# Minibinder design review: HTH hxlR-type domain-containing protein

The target is a bacterial HTH hxlR-type domain-containing protein.

Target sequence: MAKRQHGSKEHPIVELLDSLGRRWSLRIIWELQDGPVKFRALRKACDGVSPSVLNTRVRELRRLELIRKTDHGYALTSDGKSLAAHLVELDRWARRWRKRHPDT

Starting binder sequence: MSEAQKPAEKELAKLMRKIAKIFNDFYEKFPNLDDLFEEIEDVFQEATDVADEAEDTGDYELGVKKAKKIVKKMQDITRRAEKASQ

Computed backbone of the complex, before any changes:
Amino acid sequence: MAKRQHGSKEHPIVELLDSLGRRWSLRIIWELQDGPVKFRALRKACDGVSPSVLNTRVRELRRLELIRKTDHGYALTSDGKSLAAHLVELDRWARRWRKRHPDT
Amino acid sequence: MSEAQKPAEKELAKLMRKIAKIFNDFYEKFPNLDDLFEEIEDVFQEATDVADEAEDTGDYELGVKKAKKIVKKMQDITRRAEKASQ
């Protein structure tokens, strides 16, 4: 019964999924792929999400350093752009999956 | 959670709902005041930090104190927006 802490590591993907699994979080990353988007336009792109919910999600993504605020709106950081590229690949996978299961 | 923290946690939740309502109302009422919107946007983001810190530390009484200051900041920004929109 050793009381010392074994070298446990966090699983970063699990932490990231917990943060990004909330509604709108990955959608915001997706909508910023083509350049900065100001708050009001981002709200429209996110299906008219309430302003307070959108602002909370934006703050969470800023703390993760995935987006930043610029004079032209919210923009992806370098890490955010890298994540968005993975979302593009996930989209390609989803399109292939849908093609195999069109009635699903 | 302990019974001793329950009143403060409930009060903080109430303050966070008030903060969200002030922000949502500002968004709808002042669509053309971009600089003041940027200010209240940032102040609301401070409020999410306050709520997260309270949950992490268990110090909801400090969270309430900080959230009350944030409500006052947002009300001041709203009054400035009312004057600017006259």

All structures and outcomes described here are computed predictions, and none has been measured in the laboratory.

## E41Q

E41Q, in the binder's second helix, gives much higher predicted affinity than the starting sequence and becomes the working design. The glutamate lies against target F39 and Y74, with a salt bridge to K69 and a hydrogen bond to Y74. Glutamine stays against F39, hydrogen-bonds to K69 and Y74, and newly engages target N55 through both side chain and backbone. An amide can donate as well as accept hydrogen bonds, which may suit this polar cluster better than a carboxylate. The gain comes despite a lost salt bridge between binder D52 and target R63.

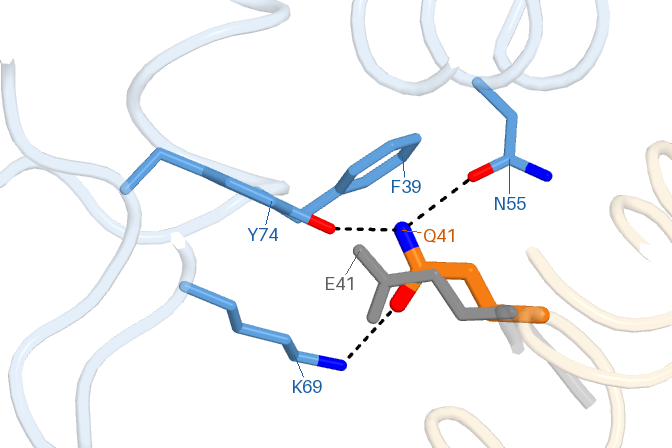
E41Q is shown with the old side chain in gray, the new one in orange, and target F39, N55, K69 and Y74 in blue. Only one of the repeated predictions is pictured each time, with dashes for its possible hydrogen bonds; the text counts only contacts that most of the models share.

## Q41A

At the same position, Q41A ranks worse, so glutamine stays. Alanine retains only the backbone hydrogen bond to target N55, giving up the side-chain bonds to N55, K69 and Y74 and the packing against F39. A new hydrogen bond from binder T48 to target R59 apparently cannot compensate.

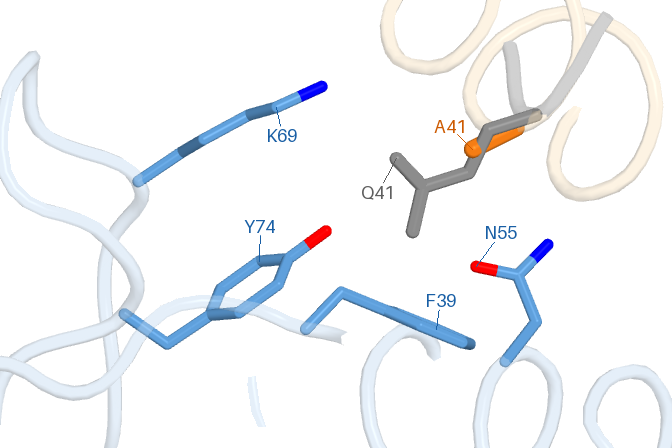
Q41A is shown with target F39, N55, K69 and Y74.

## F44V

F44V, in the second helix, is predicted to be deleterious and is not kept. The phenylalanine ring rests on target S52 and N55, whereas valine only grazes N55. Valine is still hydrophobic, but it is probably too short to reach across to the target helix.

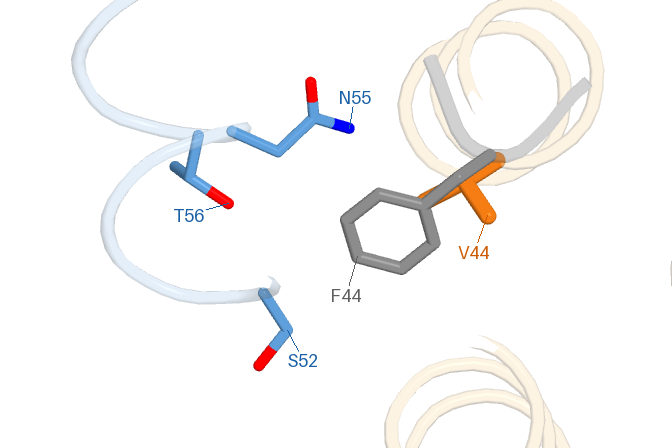
F44V is shown beside target S52, N55 and T56.

## Y27W

The variant with Y27W, in the first helix, comes out far behind in the prediction, and tyrosine remains. Both rings contact target F39, R40, R43 and P51. With tryptophan, however, the backbone hydrogen bond to R40 disappears, as does the bond from binder Q41 to target K69. The larger ring may shift how the binder sits, though the contacts explain the size of the drop only in part.

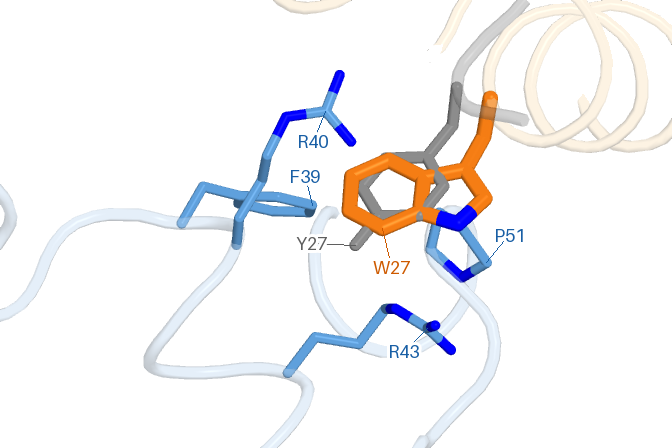
Y27W is shown among target F39, R40, R43 and P51.

## F44N

Predicted affinity is much lower with F44N, so the working design keeps F44. Like valine, asparagine loses the packing on target S52 and scarcely meets N55. The contacts do not distinguish these replacements, but the heavier penalty may reflect a side chain that is polar as well as short.

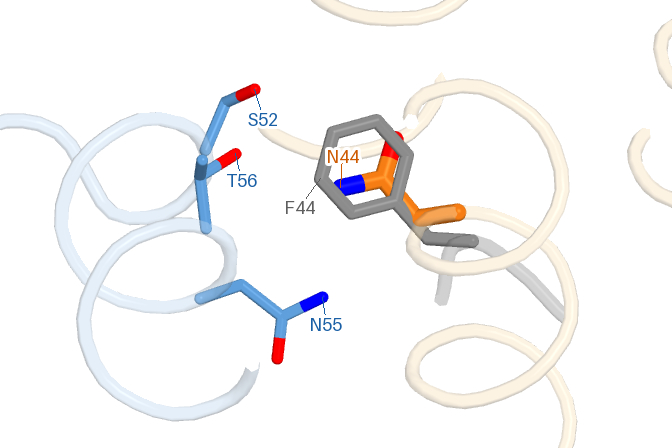
F44N is shown with target S52, N55 and T56.

## F23Q

F23Q, in the first helix, is expected to hurt and is set aside. Phenylalanine sits against target P51, S52 and N55, which glutamine only brushes. Elsewhere, binder Y27, Q41 and D49 lose their bonds to target R40, K69 and R63, respectively, while binder T48 gains a hydrogen bond to target R59 and binder D52 a salt bridge to target R63. Such widespread changes suggest that the ring helps seat both binder helices.

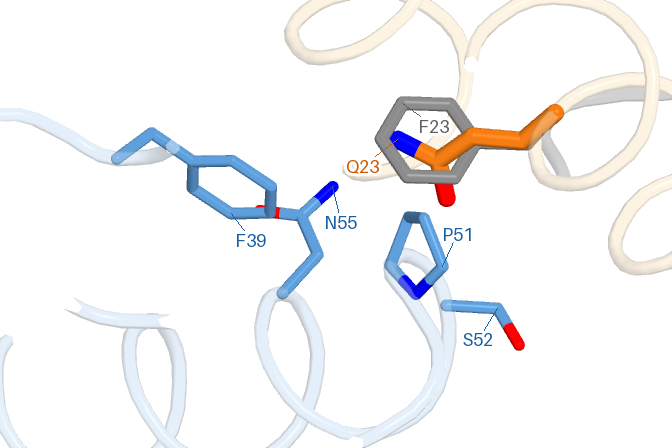
F23Q is shown near target F39, P51, S52 and N55.

## E38W

E38W, in the second helix, ranks worse and is not carried forward. Glutamate lies along target K69 and forms a salt bridge with it. Tryptophan preserves the packing but cannot pair with the charge, and binder Q41 also loses its hydrogen bond to K69. This lysine seems better served by an acidic partner than by extra bulk.

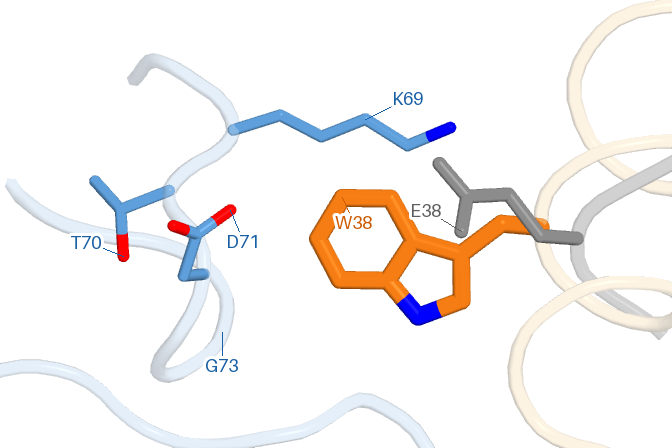
E38W is shown with target K69, T70, D71 and G73.

## A20N

With A20N, in the first helix, predicted affinity is lower, and alanine is retained. Alanine makes only slight contact with target S52, while asparagine packs against it. The added contact does not explain the loss. One possibility is that an amide is costly to bury here without a hydrogen-bond partner.

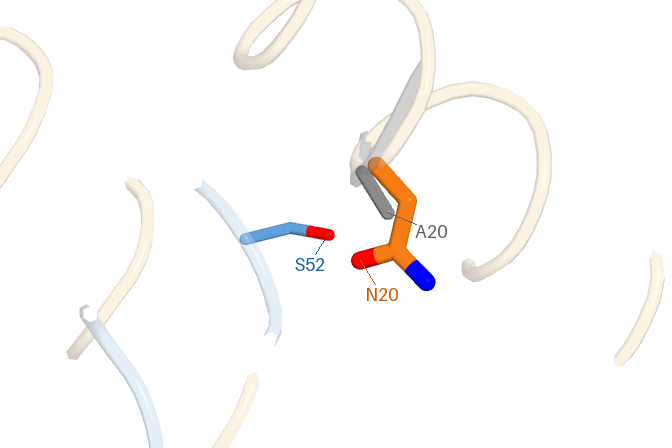
A20N is shown next to target S52.

## Q41S

Q41S comes out behind in the prediction, leaving the working design unchanged. Serine keeps the backbone and side-chain hydrogen bonds to target N55, but loses those to K69 and Y74 along with the packing on F39 and N55. Bonding to N55 alone appears insufficient, and glutamine's length probably lets it span the cluster.

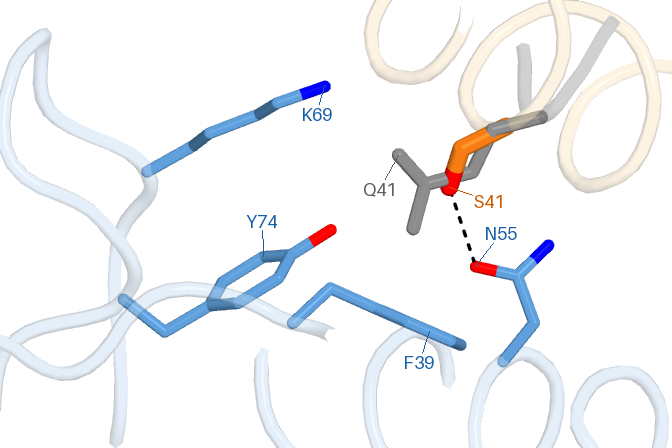
Q41S is shown among target F39, N55, K69 and Y74.

## T48L

T48L, in the second helix, is predicted to be beneficial and joins E41Q in the working design. Threonine packs only against target R59, whereas leucine also reaches T56. A longer nonpolar side chain may better cover the methyl group of T56 and the aliphatic stem of R59.

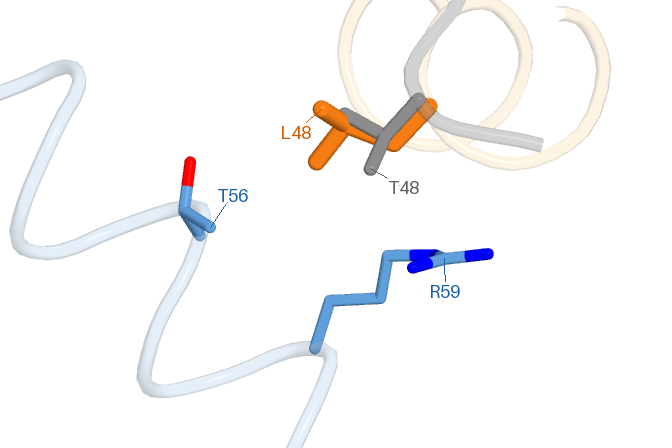
T48L is shown beside target T56 and R59.

## E28F and Q45N

Together, E28F and Q45N rank better, and both enter the working design. In the first helix, E28 hardly reaches target R43, while F28 lies against R43 and P51. In the second, the shorter N45 keeps a hydrogen bond to target N55 and packing on R59, but drops the bond to R62 and the packing on N55. Binder Q41 also stops packing against target F39 and N55. The new aromatic contact could outweigh these losses, but neither edit is tested alone, so the credit belongs to the pair.

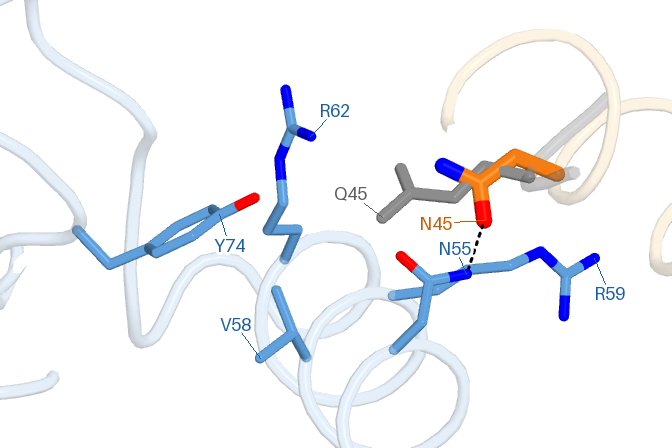
Q45N is shown with target N55, V58, R59, R62 and Y74.

## N24L

N24L, in the first helix, lowers predicted affinity and is dropped. Leucine rests on target P51 and S52 as asparagine does, but cannot reproduce the hydrogen bonds to the backbone and side chain of S52. Packing is also lost between binder F23 and target F39, and between binder L48 and target T56. The amide likely provides a polar anchor that similar size cannot replace.

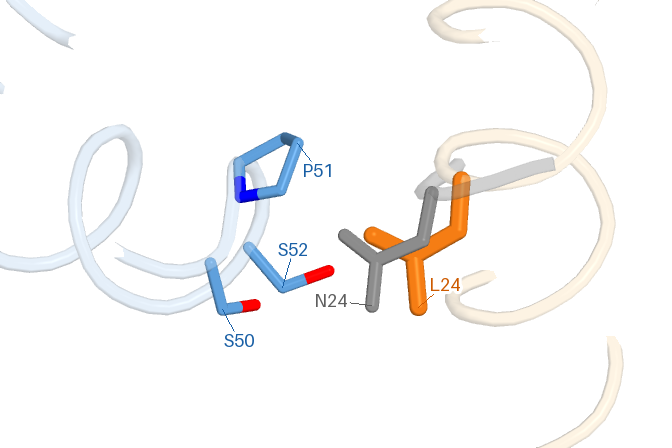
N24L is shown near target S50, P51 and S52.

## Y27F and L48S

The combination of Y27F and L48S is predicted to be neutral, and the working design keeps Y27 and L48. F27 preserves the packing on target F39, R40, R43 and P51 and the backbone bond to R40, losing only the hydrogen bond to R43. S48 contacts target R59 but no longer T56. The tyrosine hydroxyl and the T56 contact may both be dispensable in this background, although opposing effects of the edits could also cancel.

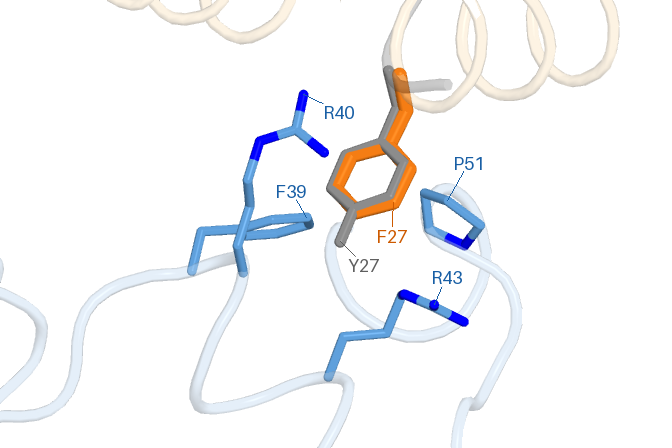
Y27F is shown with target F39, R40, R43 and P51.

## R17K and R79K

The variant carrying R17K in the first helix and R79K in the third ranks about the same, and neither edit is adopted. These positions make no lasting contact with the target before or after, and both remain positively charged, which is consistent with the result.

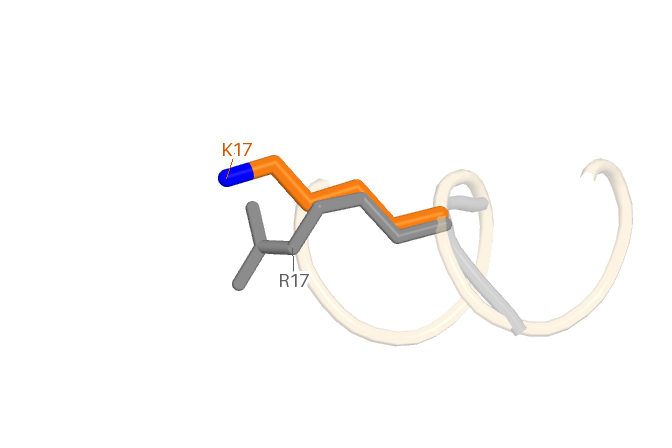
R17K is shown with no target residue close enough to be drawn.

## F23W and Y27E

F23W with Y27E is expected to hurt greatly, so neither is kept. W23 still meets target F39 and P51 but leaves S52 and N55. E27 forms salt bridges with target R40 and R43, while giving up tyrosine's packing on F39 and R43 and its backbone bond to R40. Nearby, binder N24 loses its hydrogen bonds to target S52, and binder F28 comes off target R43.

Binder D34 and F37 gain contacts with target R40, and binder Q41 with target F39. Even so, the added contacts and charge pairs seem a poor trade for the original fit of the first helix. The penalty cannot be assigned to either edit alone.

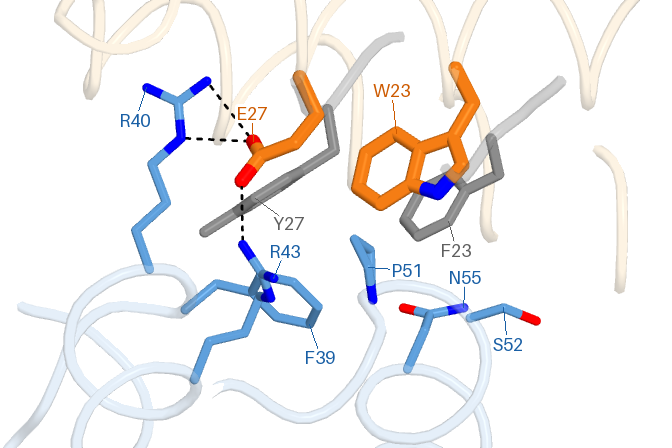
Y27E and F23W are shown with target F39, R40, R43, P51, S52 and N55.

## I22L

Predicted affinity is essentially unchanged by I22L, and isoleucine stays. Although the position is in the first helix next to binder F23, neither side chain engages the target consistently, so this conservative exchange probably leaves the interface alone.

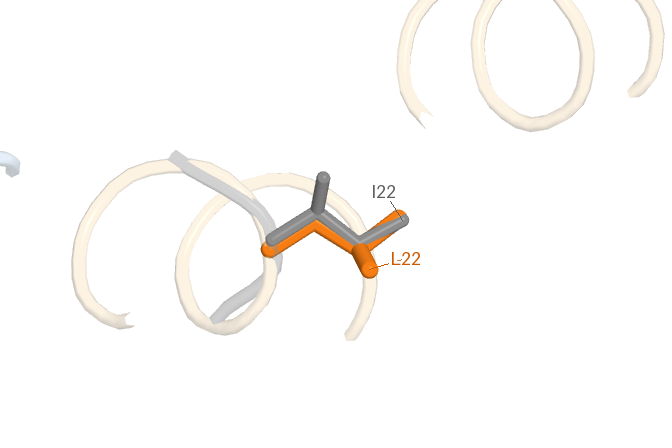
I22L is shown without target residues, as none lies near enough to be drawn.

## F44Y

F44Y comes out about level in the prediction and is not carried forward. Tyrosine lies on target S52 and N55 just as phenylalanine does. Binder F23 loses its packing on target F39, and binder L48 on target T56, with no evident net cost. Set against valine and asparagine, this suggests that an aromatic ring is what matters at position 44.

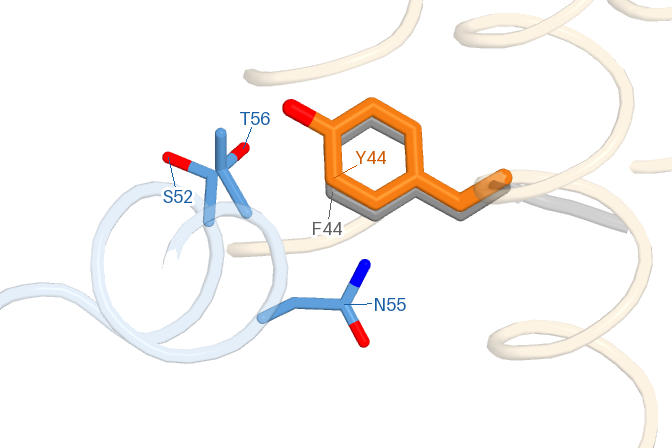
F44Y is shown beside target S52, N55 and T56.

## The design with E28F, E41Q, Q45N and T48L

The best design overall carries E28F, E41Q, Q45N and T48L. Its predicted affinity is much higher than that of the starting sequence, and its interface is modelled with confidence.

Final binder sequence: MSEAQKPAEKELAKLMRKIAKIFNDFYFKFPNLDDLFEEIQDVFNEALDVADEAEDTGDYELGVKKAKKIVKKMQDITRRAEKASQ

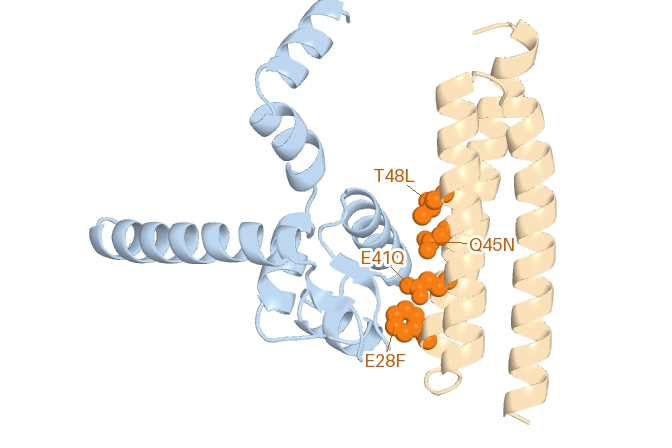
The whole final complex is shown with the target in pale blue, the binder in pale orange, and the side chains that differ from the start as orange spheres.

## What this target wants from a binder

On the binder's first helix, the predictions favor aromatic rings of moderate size around target F39, R40, R43, P51 and S52. That means phenylalanine at 23 and tyrosine, or possibly phenylalanine, at 27. Between them, binder N24 supplies hydrogen bonds to target S52, and nearby position 20 does better as alanine than as asparagine. Binder F28 extends the aromatic patch and is favored in combination with N45.

On the second helix, they favor glutamine at 41, a long neutral amide that links target N55, K69 and Y74. Binder position 44 suits phenylalanine or tyrosine over target S52 and N55, and binder E38 provides an acidic partner for target K69. Leucine outranks threonine at 48, although serine is tolerated alongside Y27F. Binder D49 and D52 pair with target R59 and R63 in the final model, but no variant edits them.

The predictions argue against shortening Q41 or making it acidic, removing the ring at 23 or 44, and replacing N24 or E38 with a hydrophobic residue. Tryptophan at 27 is strongly disfavored, as is F23W combined with Y27E. Conservative edits at binder positions 17, 22 and 79, which lack steady target contacts, are expected to make little difference.